Side-chain swaps in a nanobody against RidA

The target is a protein from Pseudomonadota annotated as the enamine deaminase RidA, of the YjgF/YER057c/UK114 family.

Its sequence, which may cover just one domain: MSEFMVNFIAFNESRDTCQMVLVEGPWDGDIEDHLRGLQDRMFGCLNAALDGQLAAQFPEAKGLNVLIRIDCYDVPRDEVEAFFGRFTDGIAAMSDYSAAGSPYVCQFLFEISFDTVADA

The starting binder, a 117-residue nanobody: QLQLVESGGGLVQAGGSLRLSCTASGSPFLMGWFRQGPGKEREFVAVIIVLTGGTYYVDSVKGRFTISRDNAKNTLYLQMNSLKSEDTAVYYCAALEDDPDDKTIYWGKGTRVTVSS

This is the structural model for those sequences.
Amino acid sequence: MSEFMVNFIAFNESRDTCQMVLVEGPWDGDIEDHLRGLQDRMFGCLNAALDGQLAAQFPEAKGLNVLIRIDCYDVPRDEVEAFFGRFTDGIAAMSDYSAAGSPYVCQFLFEISFDTVADA
Amino acid sequence: QLQLVESGGGLVQAGGSLRLSCTASGSPFLMGWFRQGPGKEREFVAVIIVLTGGTYYVDSVKGRFTISRDNAKNTLYLQMNSLKSEDTAVYYCAALEDDPDDKTIYWGKGTRVTVSS
Repeated sequence: MSEFMVNFIAFNESRDTCQMVLVEGPWDGDIEDHLRGLQDRMFGCLNAALDGQLAAQFPEAKGLNVLIRIDCYDVPRDEVEAFFGRFTDGIAAMSDYSAAGSPYVCQFLFEISFDTVADA
Repeated sequence: QLQLVESGGGLVQAGGSLRLSCTASGSPFLMGWFRQGPGKEREFVAVIIVLTGGTYYVDSVKGRFTISRDNAKNTLYLQMNSLKSEDTAVYYCAALEDDPDDKTIYWGKGTRVTVSS
């Protein structure tokens, strides 16, 4: 059963990357709860990409790079950005173990943006 | 720098339970368990994020294995229930230090788990 919670799926212009886009915010004032939710959504995306749920819904995603992109609005930037960086440092290495030999995912990529407006 | 020492491996019958421990020296951001079965690649089992307490498991162990941490003792646990023969492996503790300039994944030497049918 597919239970990944993305806001939308997009493909880059060259169509070598499937973007799983998560929109985060506003937060409720509890940073630990917010980070736990973000973490759970990111793990859900990794799982759905590796187990074929993403490719079942979007066959053109099979075998592509998977970009997990977090677009943040009205969140505490310093805390969220620091957590994201450390999370991706650890989990990217873990996901590389899982992506090796996968028929569904070439590699995982990670991006985050804040409040953003044109900067993203 | 992190040093990791695992313990708790052994021989157990299918359906049985074991608890693995891993004591860390230092300040991890995340800790996890990996395993390598006979003739297989090392694979992810479970991870815990120290700051949030959040956990993530490979599908094959969900509902059977529980990762946890005693923060005061800087010790990671893996409670393994309803063990199956396919869980036979050397189990490795792994960690990322809570230092954004250190992206190294540190590994323990491993502890062997054998599940007999």

The site is a helical surface where the target's F43, F83, F87, M94 and Y97 lie among polar residues such as Q39, N47, R86 and D89. Numbering runs sequentially along each chain and follows no antibody scheme. All structures and outcomes here come from computation, not measurement. Each mutant is made from the best design so far and compared with it.

Does E97P in the binder compromise recognition of the target? No, predicted recognition is about the same. Position 97 hydrogen-bonds to target R86 through its backbone, and proline preserves that bond. Binder L51 and T52 pick up packing on target E32 and R36, respectively, but the starting design stays.

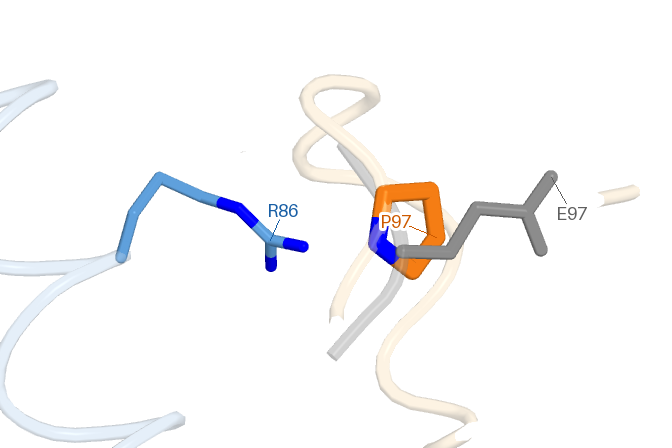
E97P beside target R86, with the old side chain gray, the new one orange and the target blue. Each close-up shows one of several predicted models, with close polar atoms joined by dashes; a bond that most other predictions lack is treated as absent in the text.

Should the G54T mutant bind worse than the starting design? Yes, it is predicted to bind far worse. Binder G54 only grazes target Q39, and with threonine there the nanobody cannot be placed reliably. A branched side chain may not fit where glycine does.

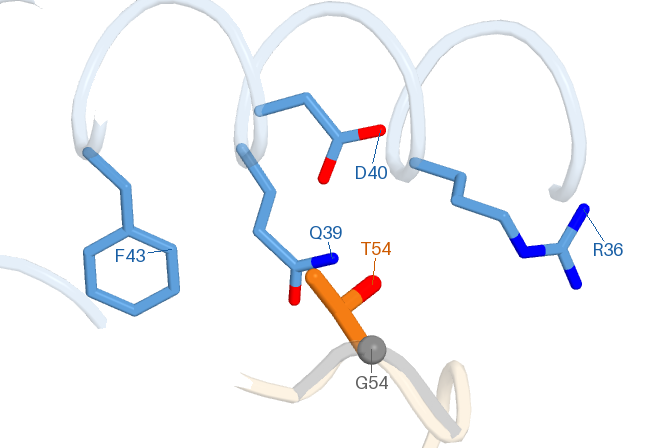
G54T overlaid on the earlier pose, near target R36, Q39, D40 and F43.

Is K103T predicted to make a better binder? No, a far worse one. Binder K103 lies against target D89 and forms a salt bridge with it. Threonine is short and uncharged, which may be why no convincing complex emerges.

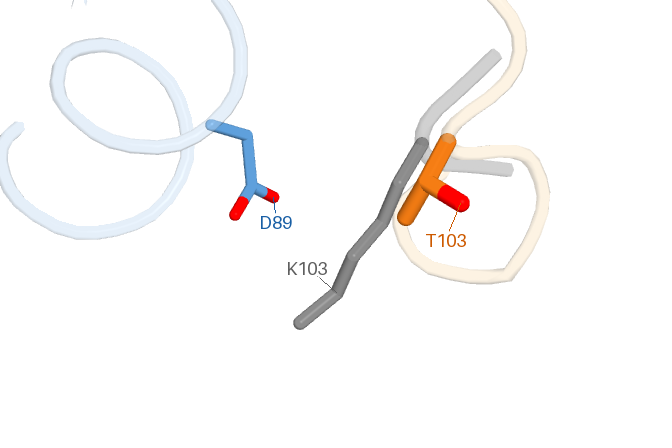
K103T overlaid on the earlier pose, beside target D89.

Does V47T weaken recognition? Yes, predicted recognition is worse. Binder V47 rests on target M94, whereas the mutant's placement is uncertain. Threonine has valine's shape but trades a methyl for a hydroxyl, probably a poor partner for methionine.

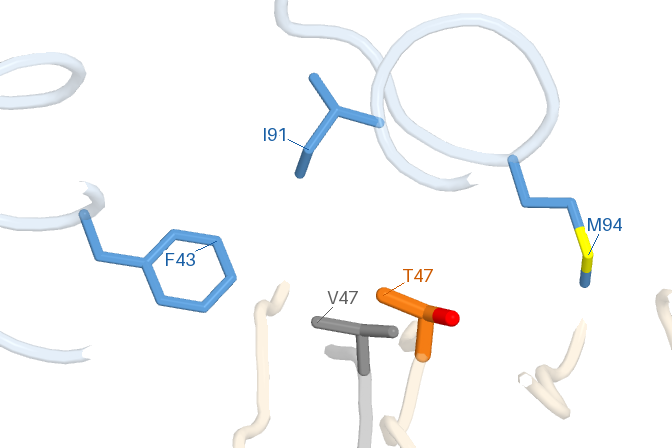
V47T with target F43, I91 and M94.

Should we expect I49F to bind worse? Yes, it is predicted worse. Binder I49 sits against target Q39 and F83, and the mutant finds no dependable fit. A rigid ring may be too bulky here, even with an aromatic neighbor.

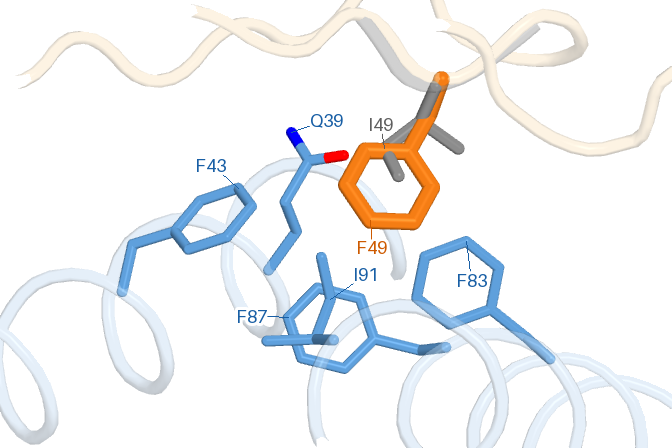
I49F overlaid on the earlier pose, among target Q39, F43, F83 and F87.

Is the Y56F mutant the better binder? Yes, it is predicted better, and it becomes the best design so far. Binder Y56 touches target F43, N47 and M94 and hydrogen-bonds to N47. Phenylalanine gives up that bond and M94, keeps the other packing, and reaches target L46 and L50. Without its hydroxyl, the ring seems to suit these leucines better. Elsewhere, binder K62 now hydrogen-bonds to target N47, binder L30 and L51 gain target M94 and F83, respectively, and binder I49 leaves target Q39.

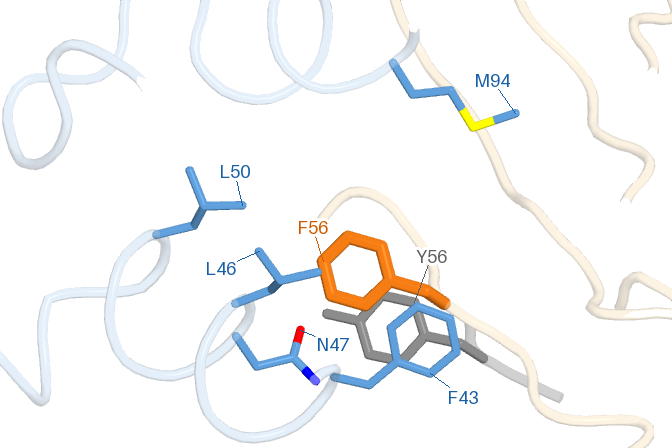
Y56F with target F43, L46, N47, L50 and M94.

Does E97Y compromise recognition? Yes, severely, in the prediction. Binder E97 holds target R86 through its backbone, and the mutant has no reliable bound arrangement. Tyrosine could offer the same backbone bond, so the contacts leave this loss unexplained.

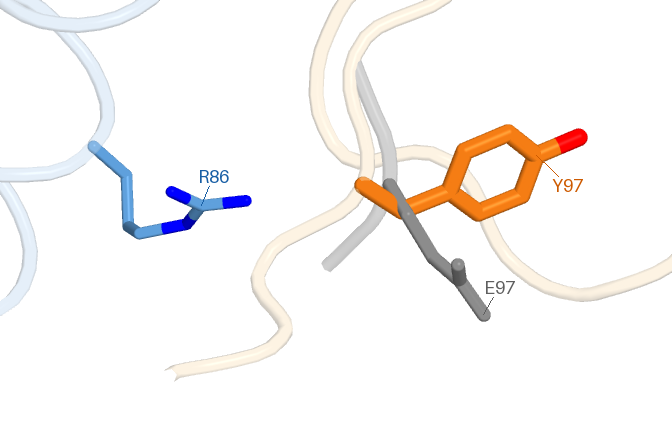
E97Y overlaid on the earlier pose, beside target R86.

Should T52S bind worse than the best design so far? Yes, it is expected to bind far worse. Binder T52 bonds to target R36 through its backbone, hydrogen-bonds to Q39, and packs against Q39 and F83. Serine retains a hydroxyl yet gives no trustworthy complex, suggesting that threonine's methyl supplies packing or steadies the loop.

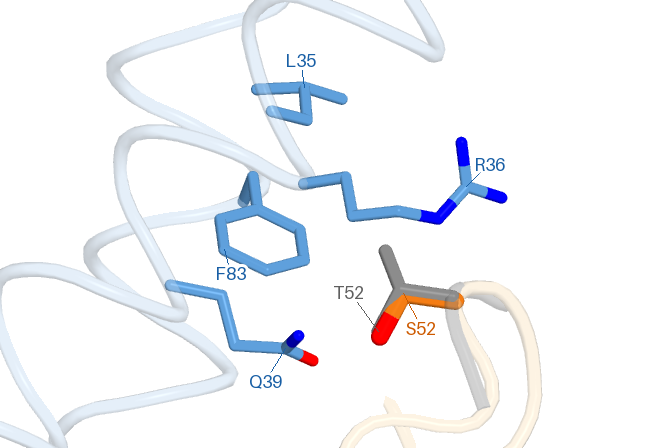
T52S overlaid on the earlier pose, near target L35, R36, Q39 and F83.

Is F29E/F56Q predicted to be the better binder? No, it is predicted far worse, with no clear docking position. Binder F29 had covered target F83, R86 and F87, while binder F56 covered target F43, L46, N47 and L50. Polar side chains probably suit these largely oily patches poorly, though neither swap can be blamed alone.

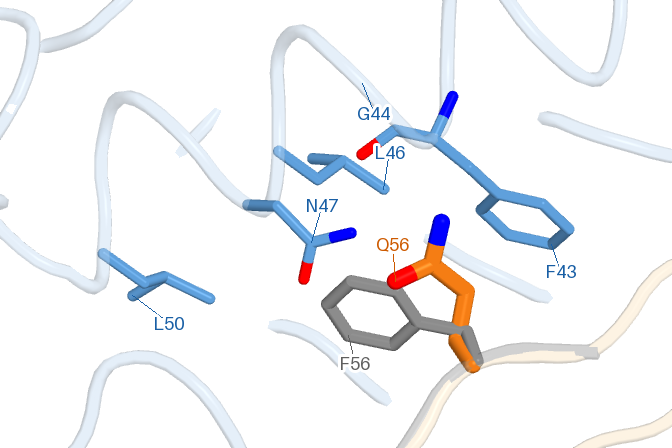
F56Q overlaid on the earlier pose, near target F43, L46, N47 and L50.

Does I49F impair recognition with Y56F in place? Yes, predicted recognition falls sharply. Binder I49 now nestles among target F43, F83 and F87, and phenylalanine again leaves the complex uncertain. Losing in both settings suggests a space shaped for the smaller residue.

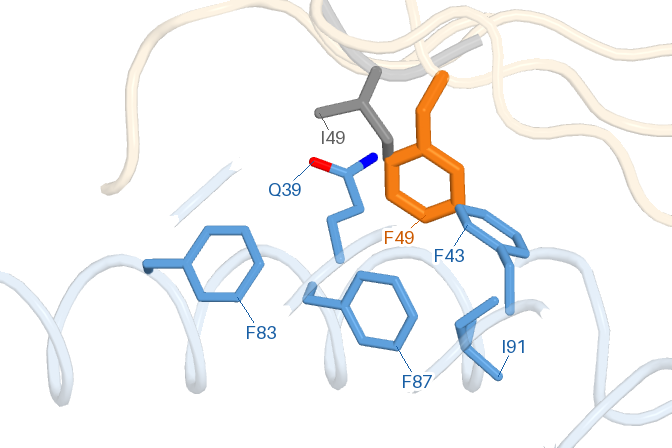
I49F with target Q39, F43, F83, F87 and I91.

Would L30R be expected to bind worse? Yes, far worse. Binder L30 lies over target G90 and M94, and the mutant cannot be positioned with confidence. Arginine presumably brings a charge that neither of those residues can balance.

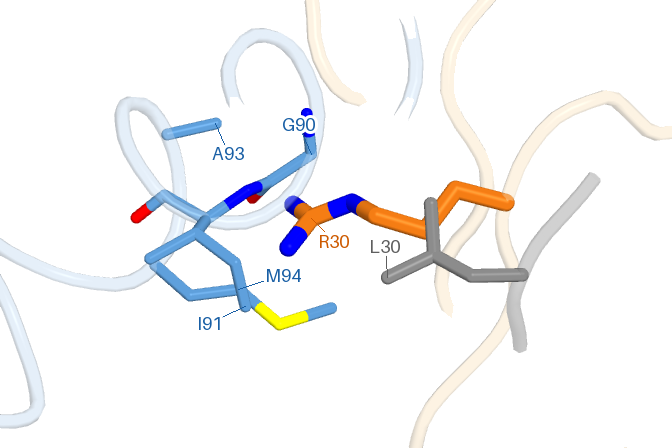
L30R overlaid on the earlier pose, near target G90, I91, A93 and M94.

Does E97P make a better binder alongside Y56F? Yes, it is predicted better and is carried forward. The backbone bond to target R86 persists, while binder F44 loses target Y97 and binder K103 loses its salt bridge to target D89. These contacts do not explain the gain, though proline may stiffen the loop. The same swap was neutral earlier, so its value appears to depend on context.

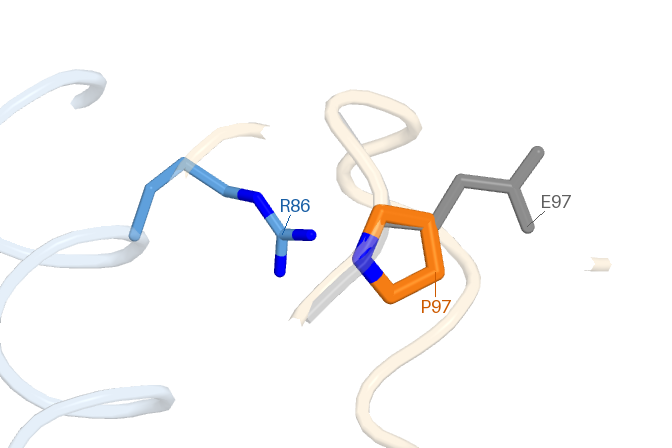
E97P beside target R86.

Does L30M/I105L compromise recognition? No, predicted recognition improves, and both swaps are kept. In the preceding design, binder L30 touches target G90, whereas methionine also reaches F87 and M94. Binder L105 retains isoleucine's contact with target A93 and adds M94. Binder F44 also gains target Y97 and S98, and binder T52 gains target L35. Fuller nonpolar packing is a plausible cause, but the credit cannot be divided between the swaps.

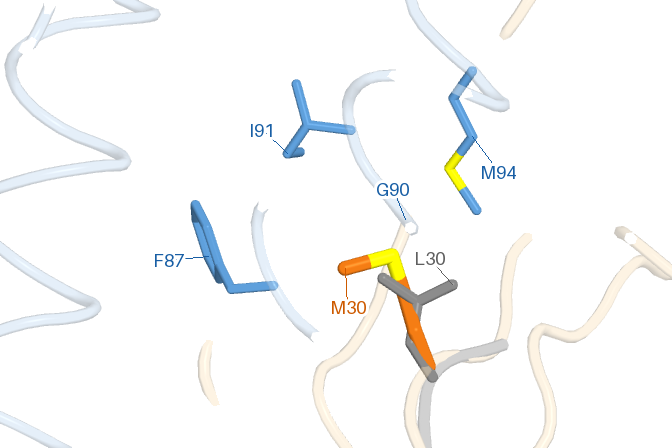
L30M with target F87, G90, I91 and M94.

Should the F29L mutant bind worse? Yes, it is predicted far worse. The ring of binder F29 lies against target F83, R86 and F87, and leucine yields no settled complex. Being hydrophobic is apparently not enough here, and the ring's flat shape may matter.

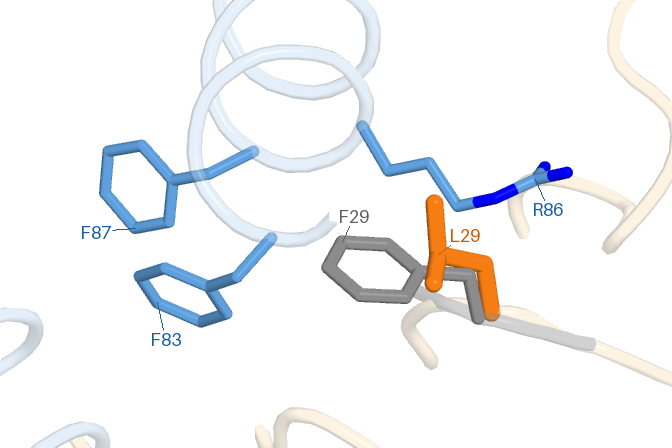
F29L with target F83, R86 and F87.

Is D99Q predicted to make a better binder? No, a comparable one, so the binder keeps D99. Both residues hydrogen-bond to target R86 through the backbone, which may explain why removing the charge matters so little.

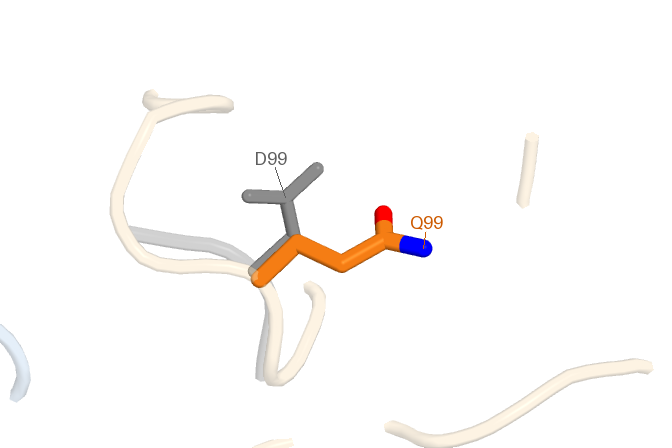
D99Q, with no target residue near enough to draw.

Does G54S harm recognition? Yes, predicted recognition is far poorer. Binder G54 by now makes a backbone hydrogen bond to target Q39. Serine both bonds to and touches Q39, but binder L51 loses target F83, and binder T52 loses target L35 and F83. Even a small side chain seems to displace this loop, consistent with G54T.

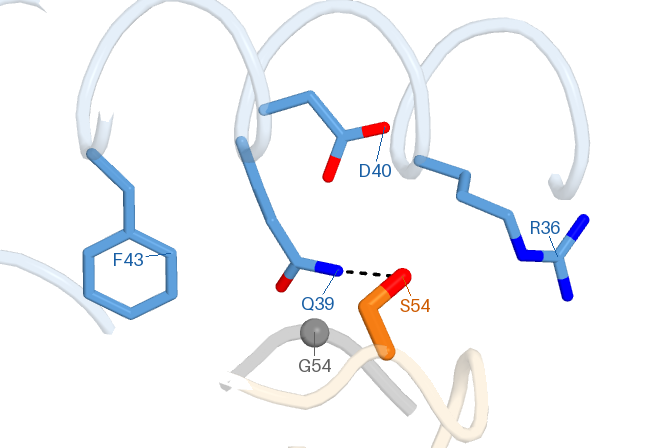
G54S with target R36, Q39, D40 and F43.

Should F29W/K103L bind worse than the best design so far? Yes, it is predicted far worse and has no reliable placement. Tryptophan may crowd target F83, R86 and F87, where binder F29 sits. Leucine cannot form binder K103's salt bridge to target D89, which is present again in the preceding design. Either swap, or both, could be responsible.

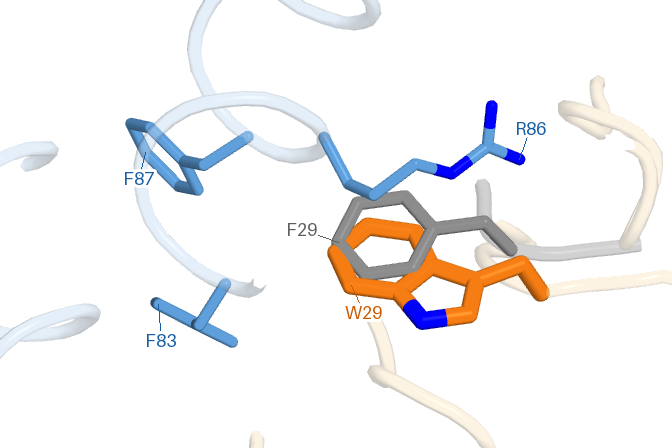
F29W with target F83, R86 and F87.

Is the M30T mutant the better binder? No, it is predicted far worse. Binder M30 stretches across target F87, G90 and M94, while threonine leaves the binding mode unresolved. It is probably too short and polar to span that patch.

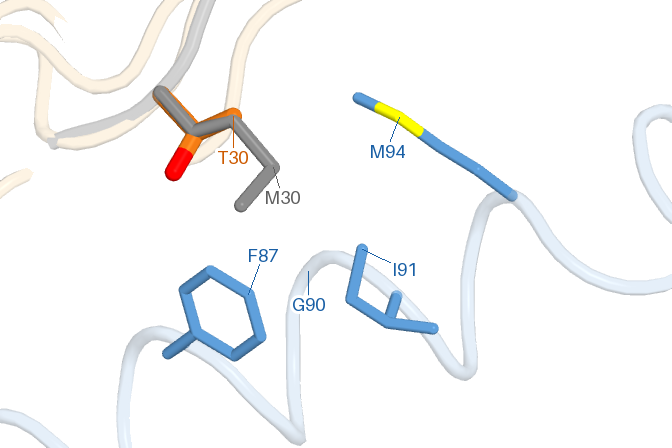
M30T overlaid on the earlier pose, near target F87, G90, I91 and M94.

The best design overall is L30M/Y56F/E97P/I105L. It is predicted to bind far better than the start, with moderate confidence in its modelled interface.

Its sequence: QLQLVESGGGLVQAGGSLRLSCTASGSPFMMGWFRQGPGKEREFVAVIIVLTGGTFYVDSVKGRFTISRDNAKNTLYLQMNSLKSEDTAVYYCAALPDDPDDKTLYWGKGTRVTVSS

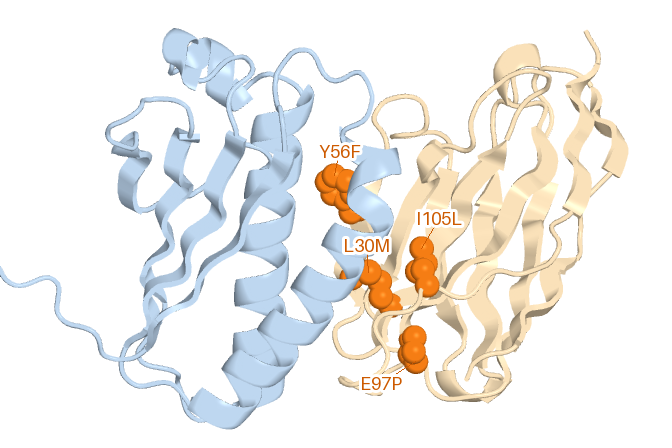
The whole final complex, with the target pale blue, the binder pale orange and side chains that differ from the start as orange spheres.

Against this target, the predictions favor closely fitted nonpolar side chains. Binder F29 and I49 cover target F83 and F87, and binder F56 lies against target F43, L46 and L50. Binder V47, M30 and L105 gather around target M94, with the last two favored as a pair. Binder F34, R42, F44 and W107 meet target Y97, though no swap tests them.

Among the polar contacts, the predictions favor binder T52 and G54 beside target Q39, and binder K103 facing target D89. Binder positions 97 and 99 hold target R86 through the backbone, with proline preferred at 97 once F56 is present, and aspartate or glutamine acceptable at 99. In the binder, the predictions argue against polar residues at 30 and 47, leucine at 29, phenylalanine at 49, serine at 52, a side chain at 54, tyrosine at 97 and threonine at 103.